Client: The target is a putative bacterial deoxycytidine triphosphate deaminase, and the binder is a nanobody.

Target sequence: MILTGPQIGAEVEEGRIAISPFDASLLSPNSYDFQLSSDIGWYARHWWGGHTLDCRRPNPFVRATIPEEGMVLRPGRIYLASTAETIGSEHFVPIIRARSSTARTGLFVHCTADLIDLGSLGRLTLQFHAVQPVRVYPGQRIGQVTFWVPTGRRELYRGKYQGSTLPEPSQIWRDFRAEDPRGSSA

Starting nanobody: QVQLVESGGGLVQPGGSLRLSCAASGSIFSDLDMGWYRQAPGEQRESVASMSSDGITAYADSVKGRFTISRDNAKNTVALQMNSLKPEDTAVYYCHALEISGRRFKIYWGQGTQVTVSS

Where does the nanobody sit?

Consultant: Mainly on a stretch near the target's N-terminus, running from helical E13 and E14 through a loop and a short strand to P21, F22 and D23. Target residues L121 and R123 lie alongside, and the nanobody uses both its CDR loops and its framework to cover the site. Numbering is sequential along each chain, with no antibody scheme applied. Every structure and outcome here is a prediction, and none rests on a binding measurement.

Client: Each trial is compared with the parent sequence, meaning the best design so far. What does S50->N/I56->L do to the starting nanobody?

Consultant: The pair is favored by the calculation and becomes the parent sequence. Both positions are in CDR2. N50 does what serine did, resting against target P21 and hydrogen bonding to the backbone of F22. L56 keeps isoleucine's contact with P21 and also reaches target A84, perhaps because leucine branches farther from the backbone. Elsewhere, binder D33 and D61 lose their close fit against target S20 and S25, respectively, and binder K64 loses its salt bridge to target D23. The added nonpolar contact may explain the net gain, but neither substitution is tested alone.

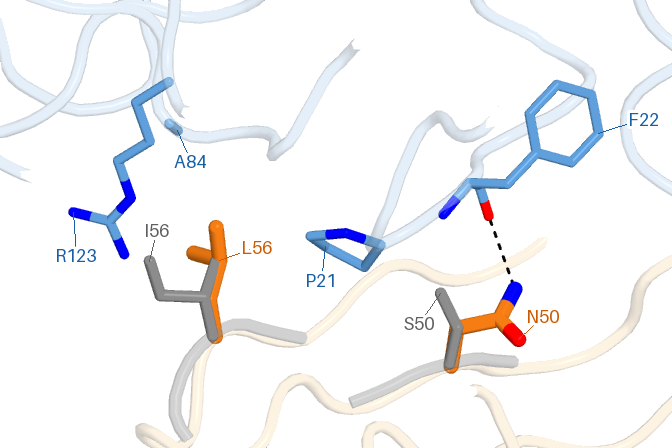
S50->N/I56->L beside target P21, F22, A84 and R123, with old side chains in gray, new ones in orange and target residues in blue. Throughout, dashed lines are the polar contacts of just the one model drawn; the text goes by what most predictions agree on, which may be fewer bonds.

Client: What about Y59->R/L98->H/R104->Y?

Consultant: That set is expected to hurt badly, and the variant has no reliable placement on the target. In the parent sequence, Y59 in CDR2 only grazes target D23, and L98 in CDR3 only grazes S20. R104, also in CDR3, forms a salt bridge with target E90, which uncharged tyrosine cannot keep. That is a plausible cost, though the other substitutions may contribute.

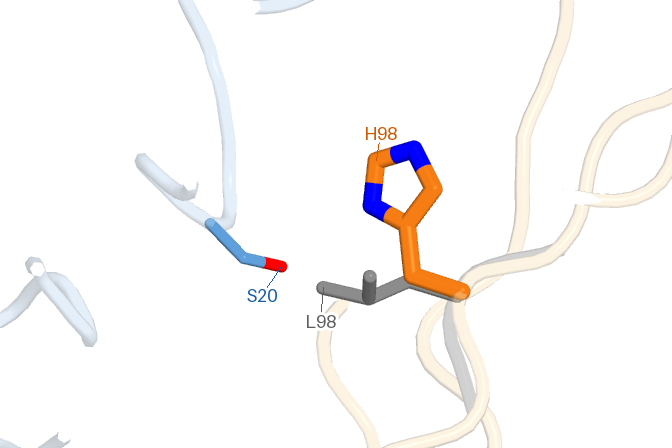
L98->H near target S20, with the variant laid onto the parent's pose.

Client: And D33->N on its own?

Consultant: It is predicted to be very harmful, leaving the binding mode uncertain. D33 in CDR1 hydrogen bonds to target S20. Asparagine is nearly the same size, but it removes the charge and replaces an accepting oxygen with a donating amide nitrogen. I infer that this spot depends on the carboxylate, so matching the shape is not enough.

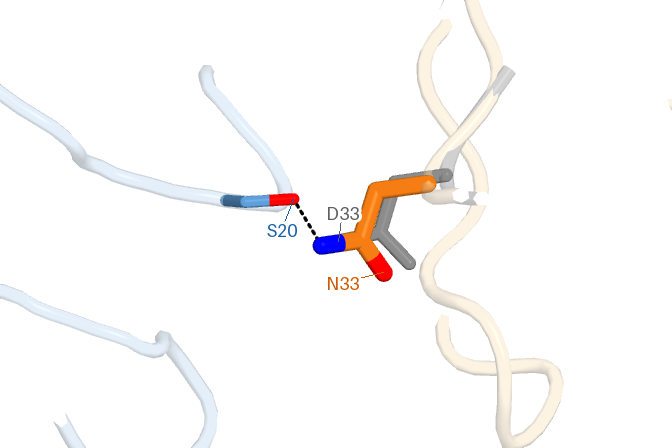
D33->N next to target S20.

Client: How does S52->I/R104->H fare?

Consultant: The calculation strongly disfavors it and cannot settle on a complex. S52 in CDR2 sits at the fringe of target P21, where a bulkier isoleucine might crowd the interface. Histidine at 104 is shorter than arginine and mostly neutral, so it is a poor partner for target E90. Both variants that replace R104 do badly, which suggests the salt bridge matters, but each carries other changes.

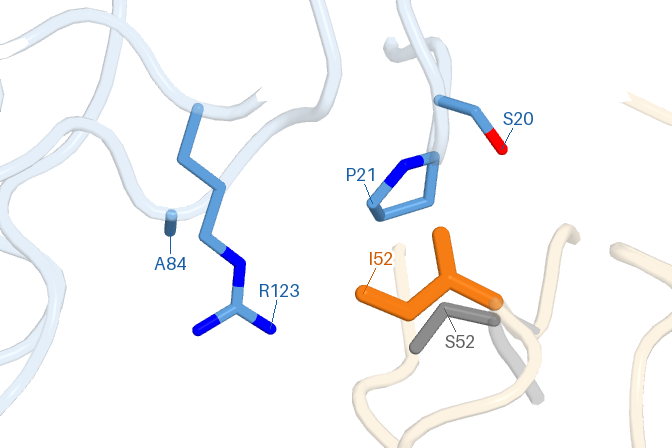
S52->I among target S20, P21, A84 and R123, with the variant superposed on the parent's pose.

Client: What happens with M34->I/N50->S?

Consultant: This pair is expected to hurt a great deal, and no dependable pose emerges. M34 in CDR1 has no lasting contact with the target, while N50 meets target P21 and the F22 backbone. Serine made those same contacts in the starting design, so the contacts do not explain the result. Position 34 usually points into a nanobody's core, and isoleucine might disturb the loop's support, but that is conjecture.

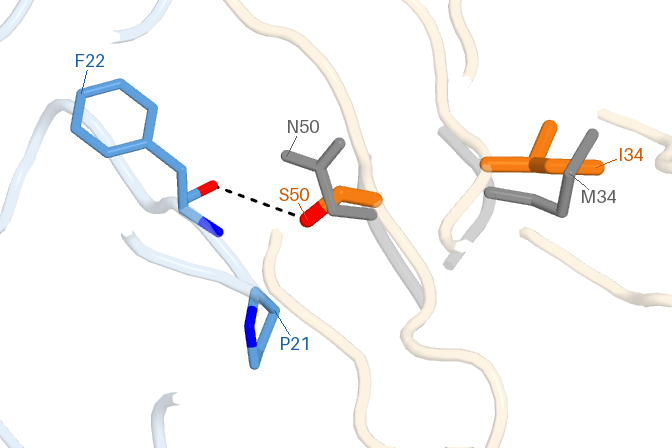
M34->I/N50->S, shown with target P21 and F22.

Client: What is the outcome for D33->N/I100->P?

Consultant: It is heavily disfavored by the calculation, with no trustworthy docking. The carboxylate that hydrogen bonds to target S20 is removed again. I100 in CDR3 lightly brushes target T86 and L121, and proline would restrict the backbone there. Since D33->N is so damaging alone, this trial says little about the proline.

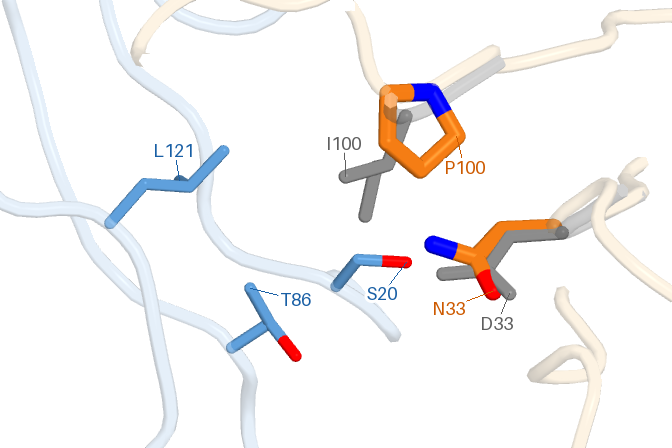
D33->N/I100->P near target S20, T86 and L121, with the variant overlaid on the parent's pose.

Client: And L56->V/A58->H?

Consultant: These are predicted to be very harmful together, and the nanobody's position becomes unclear. L56 lies against target P21 and A84, and the shorter valine may not span both. A58, also in CDR2, fits against target P21 and D23 with only a methyl group, so a histidine ring may not have room. Either change could be responsible.

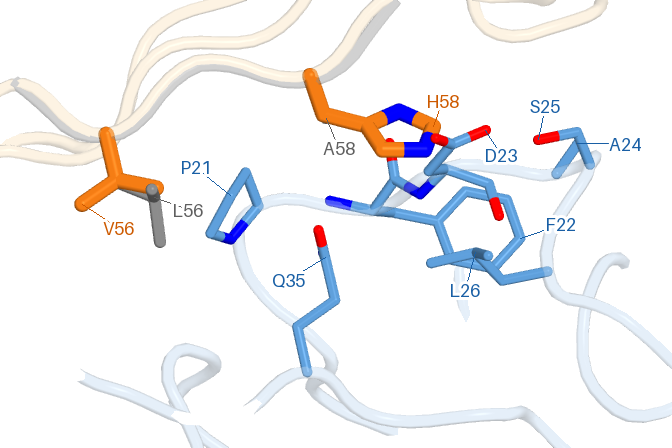
L56->V/A58->H by target P21, F22, D23 and their neighbors, with the variant placed on the parent's pose.

Client: What comes of D54->R/T57->A/G102->T?

Consultant: The combination is expected to hurt severely and yields no credible complex. D54 in CDR2 forms a salt bridge with target R123, and arginine would turn that attraction into repulsion. That is the most obvious suspect, since nearby T57 has no persistent target contact and G102 in CDR3 only skims L121. Still, replacing glycine can strain a loop, so the blame remains open.

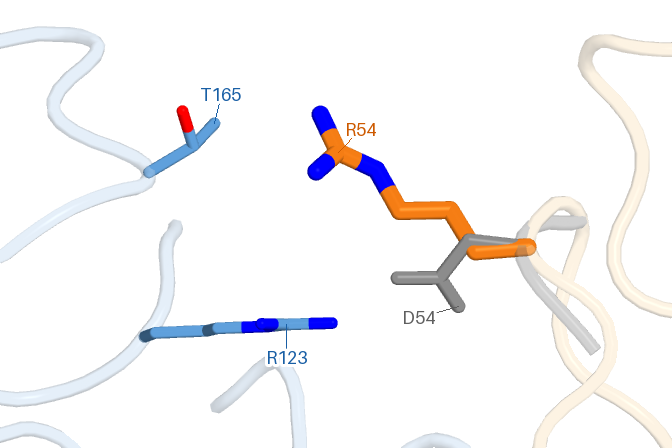
D54->R near target R123 and T165, with the variant laid onto the parent's pose.

Client: What does S53->K do?

Consultant: It is expected to help, and it joins S50->N/I56->L in the parent sequence. Neither serine nor lysine at this CDR2 position makes steady contact with the target, so the gain has no direct explanation at the interface. An effect on loop shape or overall charge is possible.

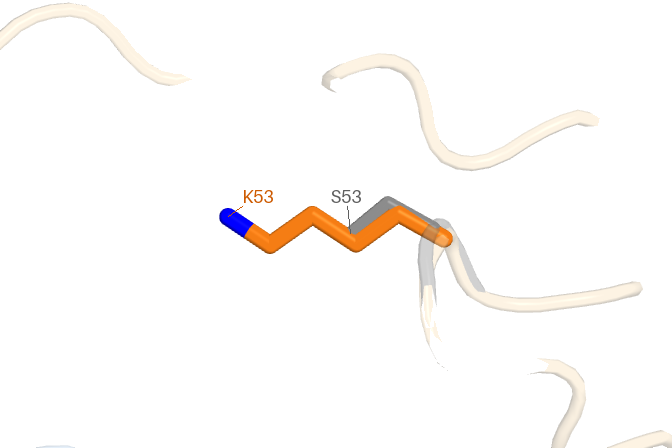
S53->K, with no target residue close enough to be drawn.

Client: How about D54->N/Y59->F/F105->Y?

Consultant: The calculation disfavors this by a wide margin, and the pose is no longer well defined. Asparagine at 54 gives up the charge that pairs with target R123. Phenylalanine at 59 removes a hydroxyl from a residue at the edge of target D23. F105 in CDR3 nestles against target G15, R16, I17, A18 and L121, where an added hydroxyl might lack room or a hydrogen bond partner. The trial cannot separate these effects.

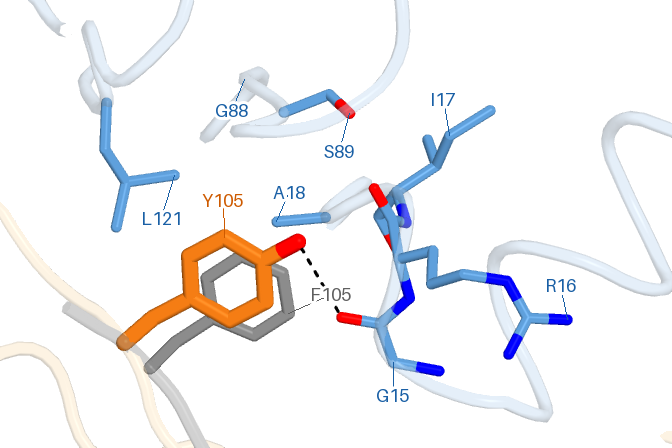
F105->Y amid target G15, R16, I17, A18 and L121.

Client: And L56->E alone?

Consultant: That is predicted to be highly harmful, with no convincing placement left. Leucine covers the nonpolar side chains of target P21 and A84. Glutamate would put a charge on that patch, probably shedding water without enough compensation, even with target R123 nearby.

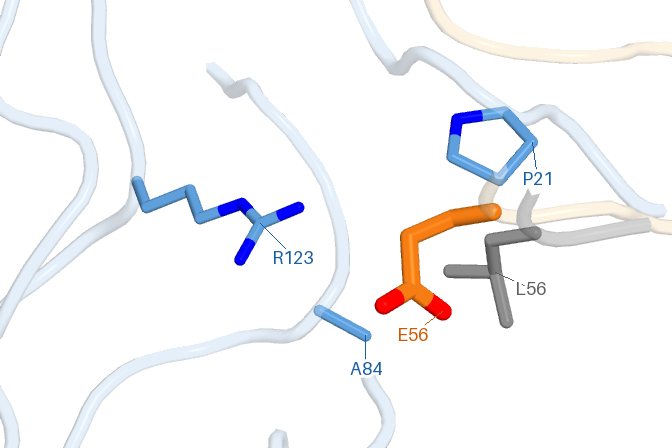
L56->E beside target P21, A84 and R123.

Client: What about N50->P?

Consultant: Proline is expected to hurt greatly, and the complex cannot be modelled with any assurance. N50 touches target P21 and hydrogen bonds to the F22 backbone, as serine did before it. Proline has no polar side chain to make that bond, and it may also distort the strand leading into CDR2.

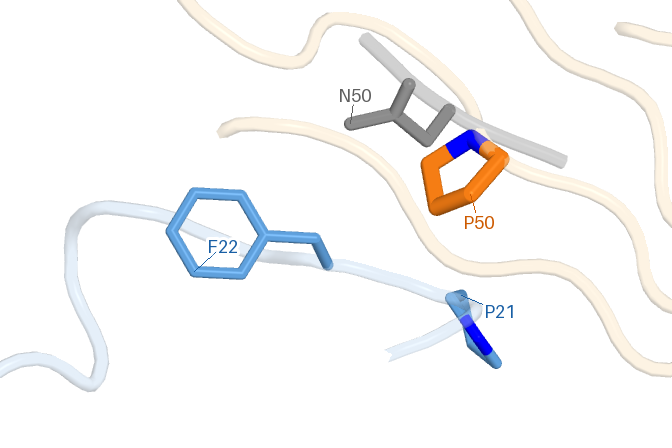
N50->P next to target P21 and F22.

Client: How does D54->Q/L56->I compare?

Consultant: It is disfavored by the calculation, though less severely, and it keeps a defined pose. The salt bridge to target R123 disappears, and Q54 makes only glancing contact with R123 and T165. I56 touches target P21 and A84 just as leucine does, so reaching A84 is not unique to leucine. The lost charge pairing is the likelier cause, consistent with the other variants at 54, although none changes that position alone.

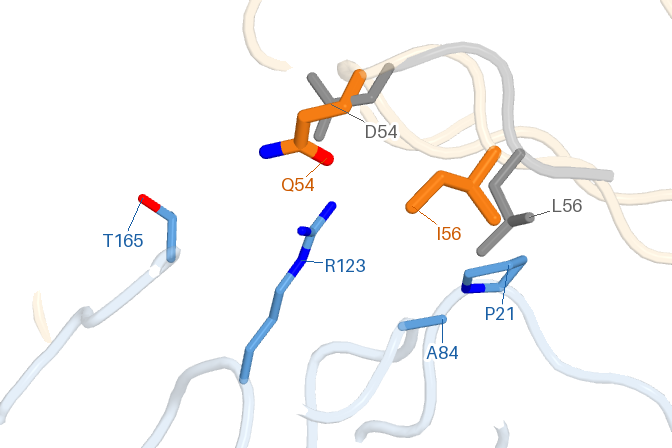
D54->Q/L56->I with target P21, A84, R123 and T165.

Client: And F105->V?

Consultant: A large loss is predicted, making this substitution harmful, and the nanobody finds no clear seat. The phenyl ring lies along target G15 through A18 and reaches L121. Valine is also nonpolar but probably too small to cover that surface, which suggests that size and shape matter here.

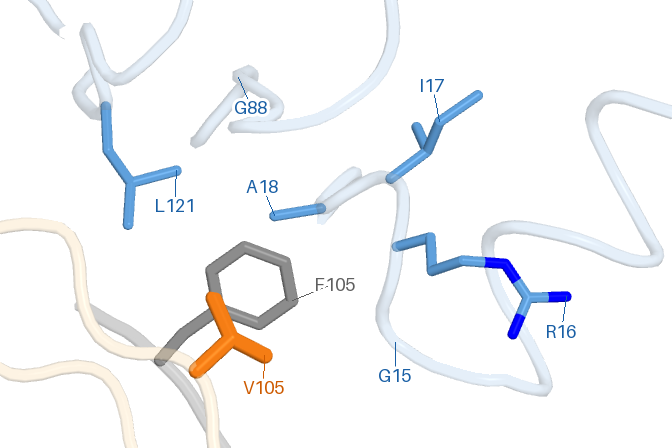
F105->V facing target G15, R16, I17, A18 and L121.

Client: What does Y59->F/R103->H/I107->V give?

Consultant: This set is predicted to be helpful and is carried forward. F59 grazes target D23 as tyrosine did. In CDR3, H103 keeps arginine's contact with target Q162, while V107 stays against G15 but no longer meets E14. No contact is gained, so the reason is unclear. R103 lies near the like-charged target R158 in the starting design, and histidine might ease that repulsion, but no substitution can be credited alone. The result also suggests that Y59->F is not the main problem in D54->N/Y59->F/F105->Y.

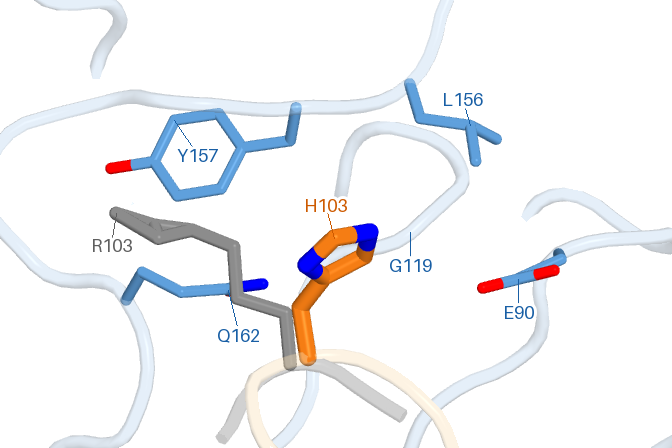
R103->H near target E90, G119, L156, Y157 and Q162.

Client: Which design is best overall?

Consultant: The one carrying S50->N/S53->K/I56->L/Y59->F/R103->H/I107->V. It is strongly favored by the calculation over the starting nanobody, and its interface is modelled with confidence.

Final nanobody: QVQLVESGGGLVQPGGSLRLSCAASGSIFSDLDMGWYRQAPGEQRESVANMSKDGLTAFADSVKGRFTISRDNAKNTVALQMNSLKPEDTAVYYCHALEISGHRFKVYWGQGTQVTVSS

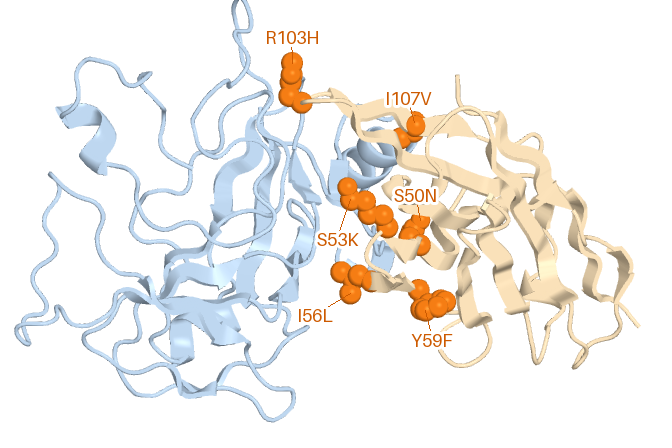
The whole final complex, with the target in pale blue, the binder in pale orange and side chains that differ from the start as orange spheres.

Client: So what does this target want from a binder?

Consultant: The predictions favor aspartate at binder position 33 for target S20, a small hydrogen-bonding residue such as asparagine at 50 for the F22 backbone, leucine at 56 over P21 and A84, and phenylalanine at 105 across G15 through A18 and L121. With less certainty, they favor a small residue at 58 and the salt bridges from binder D54 to target R123 and binder R104 to target E90. The framework adds contacts that no trial tests, with Y37, R45 and W109 around target E13 and S47 against F22. Positions 53, 59, 103 and 107 accept some change.

The clearest things to avoid, according to the predictions, are an amide in place of the acid at 33, proline at 50, a negative charge at 56 and a small side chain at 105. Removing either the charge at 54 or the one at 104 also looks risky.